# Minibinder swaps against a helix-turn-helix domain-containing protein

The target is a helix-turn-helix domain-containing protein, or possibly one domain of it.

Target sequence: MTKLLGRPVVPSVDDAELAAHASRVLSRTKRDGAELKVQVGKETLRLPKSVGDLLYRLLTEMGQGNAVTVIPIHAELTTQEAADYLNVSRPYLIRLLEQGRLPFNMVGTHRRVKFSDLTAYRSSDEEERKKVMEELAAQAQELGMGY

Its site combines a largely nonpolar helical face, bordered by charged side chains, with a more polar patch from earlier in the chain. The binder, a 94-residue miniprotein, meets it with helix 1, the following loop and helix 4.

Starting binder: SELAKQRLKQIDLLLRLVGDDVDNPAIRAMREILNRLKRFAERMVREGPDSVSEAEKAEMMALINELGALFRANDPQYAPFAKDMKALFKRIAS

Predicted complex (target, then binder):
Amino acid sequence: MTKLLGRPVVPSVDDAELAAHASRVLSRTKRDGAELKVQVGKETLRLPKSVGDLLYRLLTEMGQGNAVTVIPIHAELTTQEAADYLNVSRPYLIRLLEQGRLPFNMVGTHRRVKFSDLTAYRSSDEEERKKVMEELAAQAQELGMGY
Amino acid sequence: SELAKQRLKQIDLLLRLVGDDVDNPAIRAMREILNRLKRFAERMVREGPDSVSEAEKAEMMALINELGALFRANDPQYAPFAKDMKALFKRIAS
């Protein structure tokens, strides 16, 4: 089943402070390997350790004031959603698919792109851009024009 | 000359950095300018710096200024490299 990208949650200042405090408290409990228990009204819920690990990461990011969203690792995105993720035009994204530079699947007549393939593509692209920037800087230093 | 070869190298690196999303009008414009500058640099490598007229040198300087403005408006981290290119072309014009 295809799942749409969630909108980022941007914490308020108060929410960030709450999240930072909760993150610190949770860090002590999680480090002891204890099962996480959460009280909701009068009920106490026992949460899996894996959920506690995710909650800790979420609270840590929110405590820093960062926007957060949850994207399942197996999500399959539309071409528009994939283009938005890569910050490119949709026609450019489609050319990447047609050139075989980014894998895709067909669901009926629609193309779908795995989120894992998008993150891999973005990482490779960022590495290539870093290399080019380093070469430009080295050239400038050789010519005595560095800034 | 070596300066012309260095300019050609810089232009090729900038083309790689700008990328090829030509459906983005700013990227298309940057690539068009860089390719025009590349033709001048290739001629200078092949035939020497005197192969380029004073009118053509003025055109190259105008193109470099336009490239710098596009970088500042869209990708300001790259503006210093357009400035470096301008300095290299001025060394030949002197």
């Amino acid at each position: 089943m295809t799942k749409l990208l969630g909108r980022p949650v941007v914490p308020s200042v108060d929410d960030a402070e709450l999240a930072a405090h909760a993150s610190r408290v949770l860090s002590r409990t999680k480090r002891d390997g204890a099962e996480l228990k959460v009280q909701v009204g009068k009920e106490t819920l026992r949460l899996p350790k894996s959920v506690g690990d995710l909650l800790y990461r979420l609270l840590t990011e929110m405590g820093q004031g960062n926007a957060v969203t949850v994207i399942p690792i197996h999500a399959e995105l539309t071409t528009q959603e994939a283009a938005d993720y890569l910050n490119v035009s949709r026609p450019y994204l489609i050319r990447l698919l047609e050139q075989g530079r980014l894998p895709f699947n067909m669901v009926g007549t629609h193309r779908r792109v795995k989120f894992s393939d998008l993150t891999a593509y973005r990482s490779s692209d960022e590495e290539e851009r870093k290399k080019v920037m380093e070469e430009l800087a080295a050239q400038a230093q050789e010519l005595g024009m560095g800034y | 000359s070596e300066l012309a070869k260095q300019r050609l190298k810089q232009i090729d690196l900038l083309l790689r950095l700008v990328g090829d999303d030509v459906d983005n009008p700013a990227i298309r414009a940057m690539r068009e300018i860089l390719n025009r500058l590349k033709r001048f640099a290739e001629r200078m490598v092949r035939e020497g710096p005197d192969s380029v007229s004073e009118a053509e040198k003025a055109e190259m300087m105008a193109l470099i200024n336009e490239l710098g403005a596009l970088f500042r408006a869209n990708d300001p981290q790259y503006a210093p490299f357009a400035k470096d290119m301008k300095a290299l072309f001025k060394r030949i014009a002197s």

Every structure and binding outcome here is computed rather than measured. Each round makes swaps in the binder's parent sequence, the best design so far.

## Round 1: L14I and D84E

Binder L14, in helix 1, packs against target L136. Binder D84, in helix 4, touches target M145 and hydrogen-bonds to Y147. The predicted verdict on the pair is strongly detrimental. No reliable pose emerges, so neither the earlier branching of isoleucine nor the extra length of glutamate can be singled out.

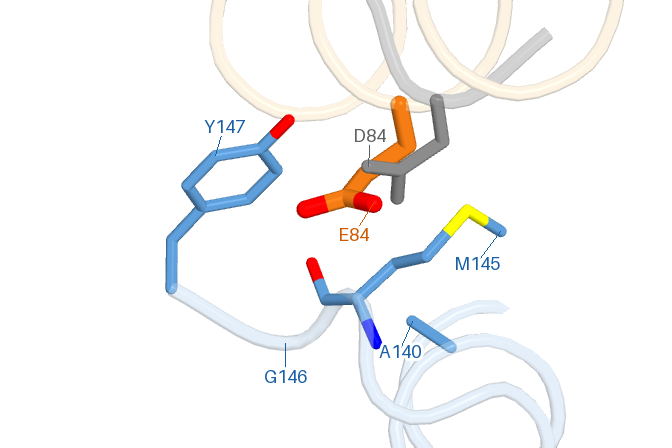
D84E, laid onto the earlier pose near target M145 and Y147, with the old side chain gray, the new one orange and target residues blue. In every panel, a dashed line is a polar contact in that particular model; the text goes by what most predictions agree on, which may be fewer bonds.

## Round 2: D21G and L88T

The binder's loop residue D21 hydrogen-bonds to target S89 and rests on Y92, while its L88, in helix 4, lies against target L143 and M145. Compared with the parent sequence, the variant is predicted to bind far more weakly. Its placement is uncertain; losing a polar anchor, nonpolar bulk or both could be responsible.

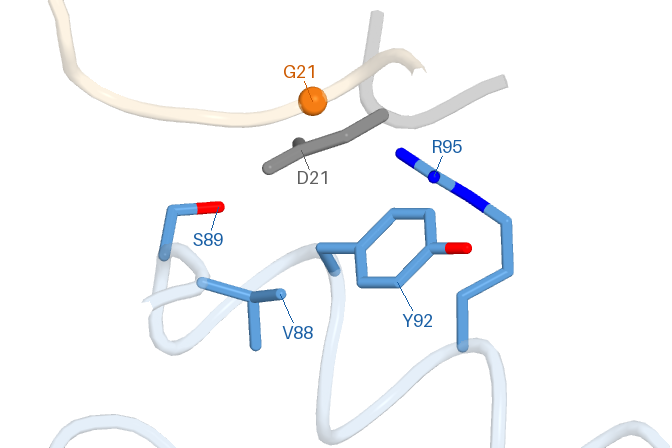
D21G beside target S89 and Y92.

## Round 3: L13K and L17A

Both leucines sit in binder helix 1, with L13 covering target V132, E135 and L136, and L17 covering V132 and M133. Predicted binding goes down sharply, and the complex has no dependable pose. A charge and a much smaller side chain probably suit this greasy surface poorly, though their effects cannot be separated.

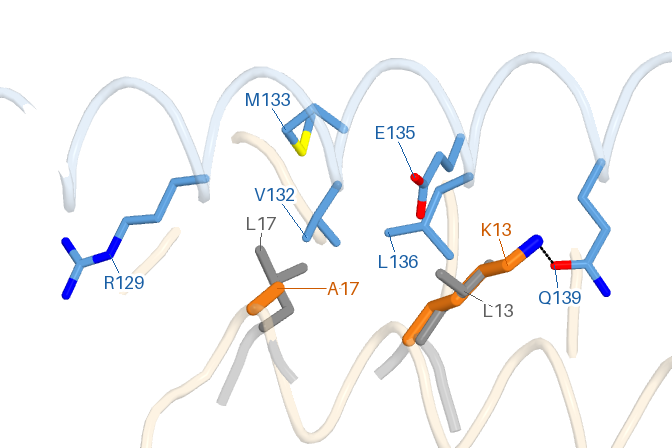
L13K and L17A facing target V132, M133, E135 and L136.

## Round 4: D23E

In the binder's loop, D23 touches target P91 and forms a salt bridge with R95. The modelled interface after the swap is plausibly more stable, and D23E joins the parent sequence. The glutamate rests on target S89 and P91 without that salt bridge. Its longer reach may fit the patch better, but the contacts offer no clear explanation.

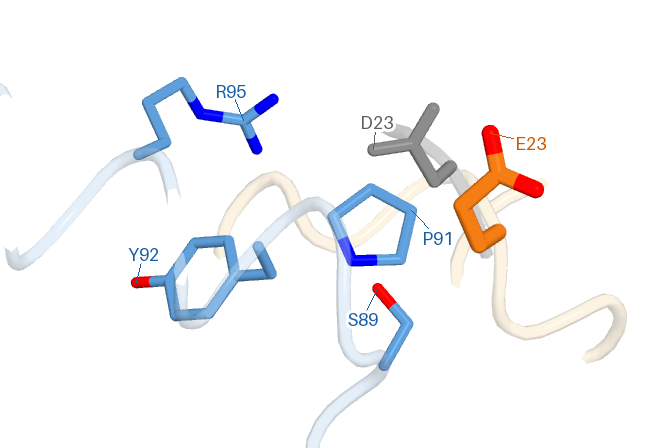
D23E among target S89, P91 and R95.

## Round 5: Q10E and L13M

Binder Q10, in helix 1, now only grazes target L136, Q139 and M145, while L13 covers V132, E135 and L136. The variant is predicted to underperform the parent sequence. E10 meets target L136, and M13 keeps the leucine's partners and adds Q139. However, binder Q6, R16 and R91 each lose a polar interaction, suggesting that the extra packing comes at the neighbors' expense.

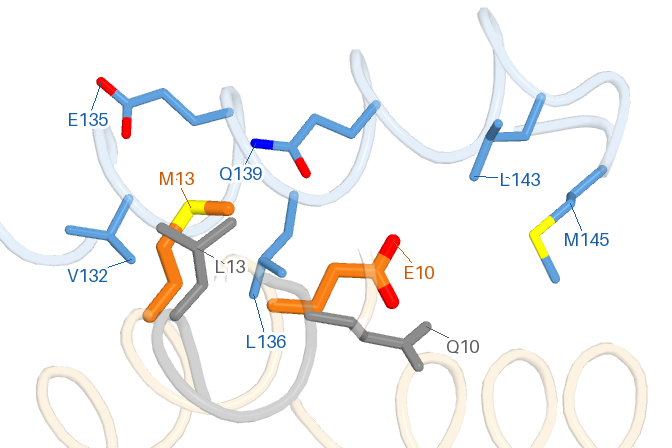
L13M and Q10E near target V132, E135, L136 and Q139.

## Round 6: V22T

Binder V22 sits in the loop and makes no lasting contact with the target. The computed verdict is strongly detrimental. Threonine makes none either, yet distant hydrogen bonds from binder Q6 and R91 disappear. Direct contacts do not explain this; a hydroxyl replacing a methyl may unsettle the binder's own packing.

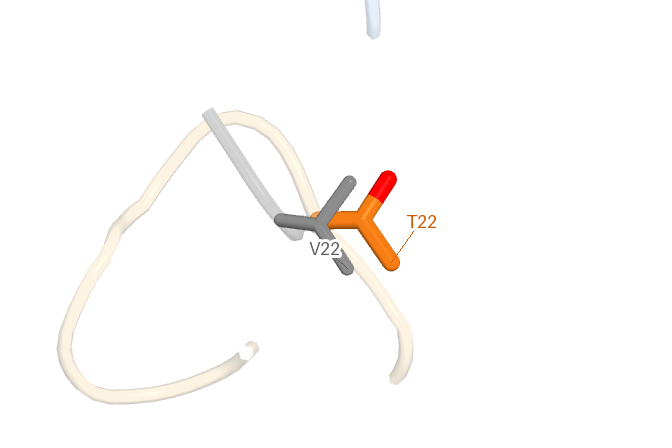
V22T, with no target residue close enough to draw.

## Round 7: F81L

Binder F81, in helix 4, leans on target M133 and L136. The variant is expected to bind more weakly than the parent sequence. Leucine keeps both partners, but binder D84 loses touch with target M145. The smaller side chain may alter how helix 4 settles in this particular sequence.

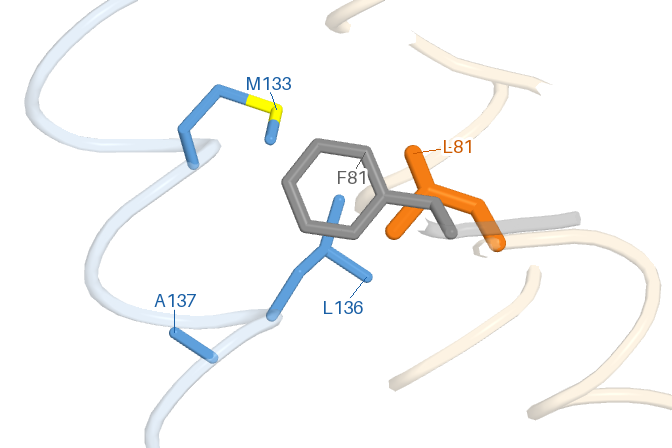
F81L against target M133 and L136.

## Round 8: L3F and R16Q

In binder helix 1, L3 brushes target L143, and R16 packs against V132 while pairing with E135. Predicted binding stays about where it was, so neither swap is kept. F3 settles on target L143, and Q16 retains V132. Binder K9 takes over the salt bridge to E135, which may offset the missing arginine.

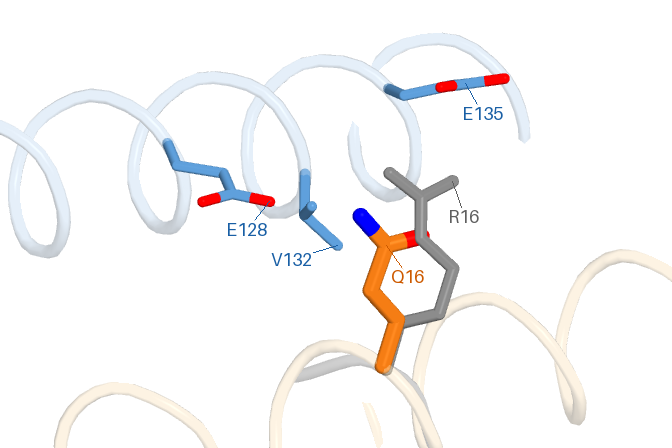
R16Q near target E128, V132 and E135.

## Round 9: L13W and L14F

These adjacent leucines in binder helix 1 share target L136, with L13 also reaching V132 and E135. The modelled interface is plausibly far less stable, with no trustworthy pose. Two aromatic rings may be too bulky here, despite being nonpolar.

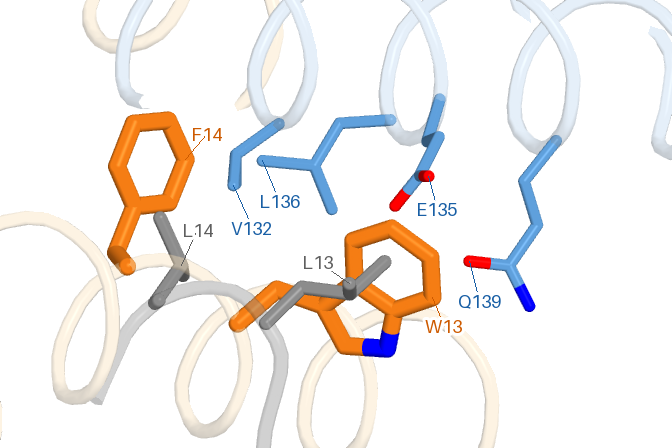
L13W and L14F facing target V132, E135 and L136.

## Round 10: Q6R and Q10S

Binder Q6, in helix 1, hydrogen-bonds to target Q139 and lies against L143, while Q10 makes only glancing contacts. The variant is predicted to fall well short of the parent sequence. R6 keeps only a backbone hydrogen bond to target Q139, which S10 also engages. The pose shifts, separating binder R16 from target E135 and binder D84 from target M145 and Y147. That wider disruption probably outweighs the new bond.

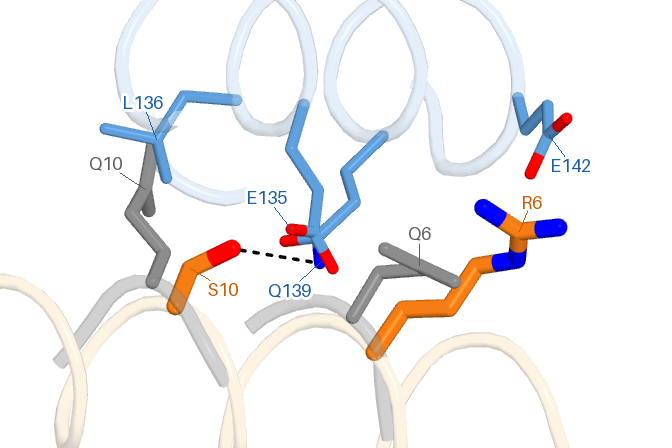
Q6R and Q10S near target L136 and Q139, with the old binder laid onto the new pose.

## Round 11: Q10R and R91E

Binder Q10 skims target L136, Q139 and M145. Binder R91, in helix 4, touches target L143 and hydrogen-bonds to its backbone. The predicted verdict is beneficial, and both swaps enter the parent sequence.

R10 packs against target L136 and hydrogen-bonds to its backbone and to Q139, while E91 has no persistent partner. Binder D20 gains a salt bridge to target R101, although D21 and D84 lose hydrogen bonds. Arginine's long stem and hydrogen-bond donors plausibly suit position 10, but neither swap is tested alone.

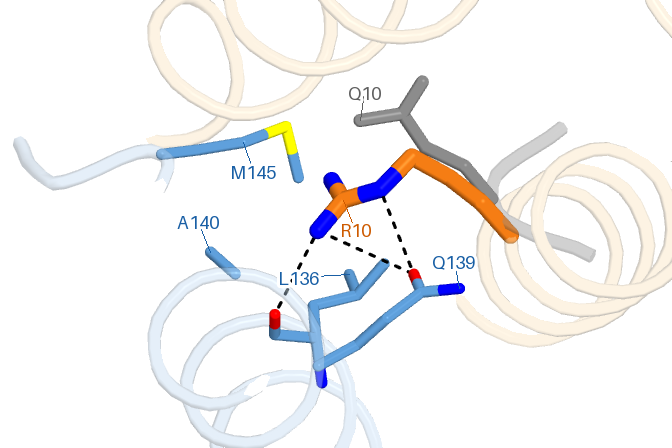
Q10R beside target L136 and Q139.

## Round 12: D21E and F81L

The binder's loop residue D21 now just rests on target Y92, and F81 lies against M133 and L136. The variant is predicted to bind more tightly than the parent sequence, so both swaps are carried forward.

E21 reaches target V88 and Y92 and hydrogen-bonds to the S89 backbone, binder D20 gains a salt bridge to target R95, and L81 keeps the phenylalanine's partners. Since F81L alone was unfavorable earlier, the longer glutamate may be responsible, or leucine may fit better in the changed background.

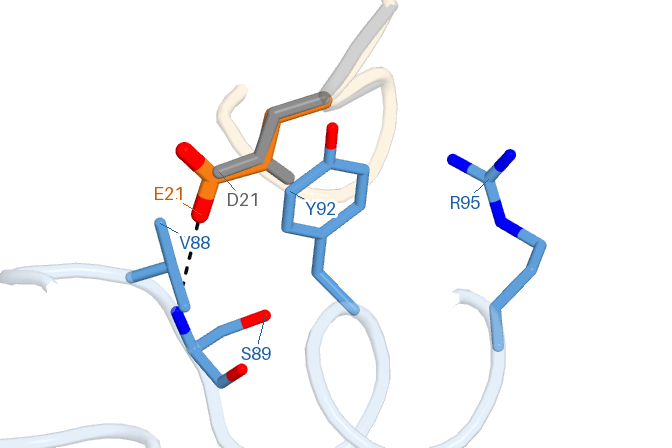
D21E among target V88, S89, Y92 and R95.

## Round 13: E21D and L88N

Binder E21 spans target V88, S89 and Y92, whereas binder L88 now only brushes target L143. Computed binding drops steeply. D21 hydrogen-bonds to target S89 and keeps Y92 but misses V88, N88 meets target M145, and binder Q6 loses a hydrogen bond to target Q139. A shorter reach in the loop or added polarity in helix 4 could be the cost.

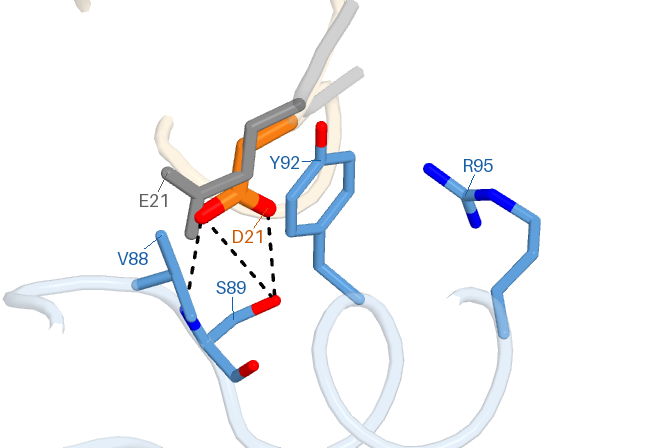
E21D near target V88, S89 and Y92.

## Round 14: L13I

Binder L13 covers target V132, E135 and L136. With its isomer in place, the modelled interface is plausibly less stable. Isoleucine keeps target E135 and L136 but loses V132, suggesting that side-chain shape matters even at equal size.

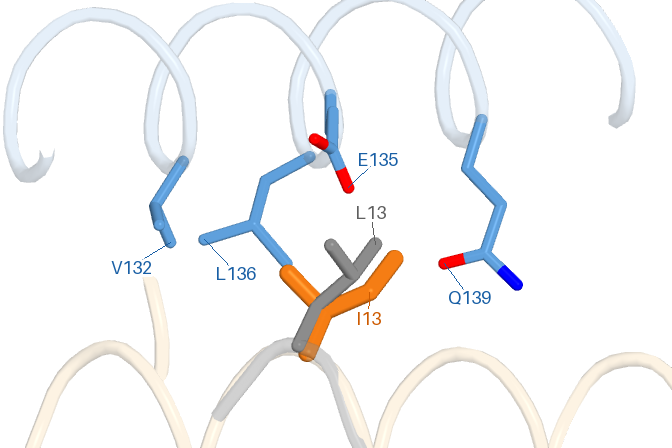
L13I facing target V132, E135 and L136.

## Round 15: R10E and L17I

Binder R10 packs against and hydrogen-bonds to target L136 and Q139. Binder L17 touches target R129, V132 and M133, with a backbone hydrogen bond to R129. The variant is predicted to trail the parent sequence badly, and no convincing pose is found. Glutamate cannot donate arginine's hydrogen bonds and isoleucine changes the packing shape, so either may contribute.

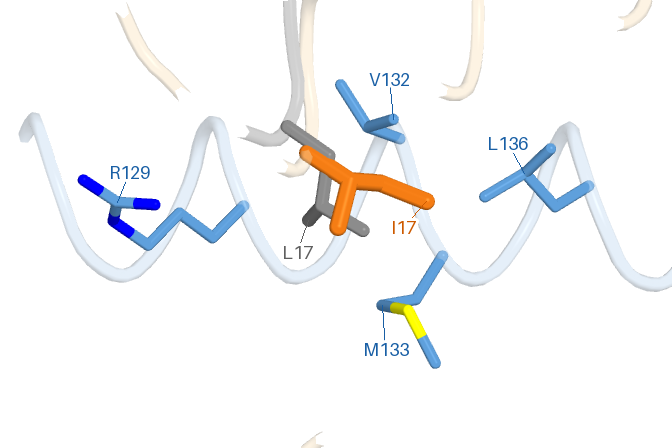
L17I, laid onto the earlier pose near target R129, V132 and M133.

## The best design

The round 12 variant is best overall, carrying Q10R, D21E, D23E, F81L and R91E. It is predicted to bind far better than the starting binder, with a confidently modelled interface.

Final binder: SELAKQRLKRIDLLLRLVGDEVENPAIRAMREILNRLKRFAERMVREGPDSVSEAEKAEMMALINELGALFRANDPQYAPLAKDMKALFKEIAS

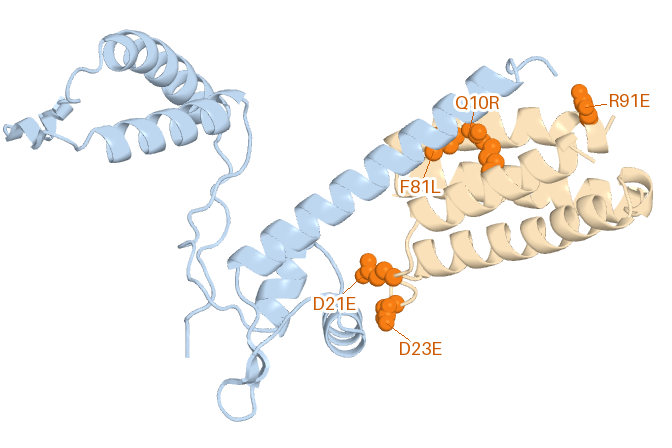
The final complex, with the target pale blue, the binder pale orange and side chains that differ from the start as orange spheres.

## What this target wants

The predictions favor a nonpolar center over target V132, M133 and L136, supplied by binder leucines 13, 14 and 17, with Y78 and leucine or phenylalanine at 81 alongside. Beside it, they favor hydrogen-bonding side chains, binder Q6 and R10, facing target Q139. At the polar patch, they favor an acidic loop: binder D20 and E23 pair with target R95, D20 also reaches R101, and E21 extends to V88 and S89.

They disfavor isoleucine at binder position 13 and threonine at 22, although position 22 lacks steady target contact. On evidence from paired swaps only, they also argue against bulky, charged or undersized replacements for the helix 1 leucines, an acid at binder position 10, and polar residues at 88.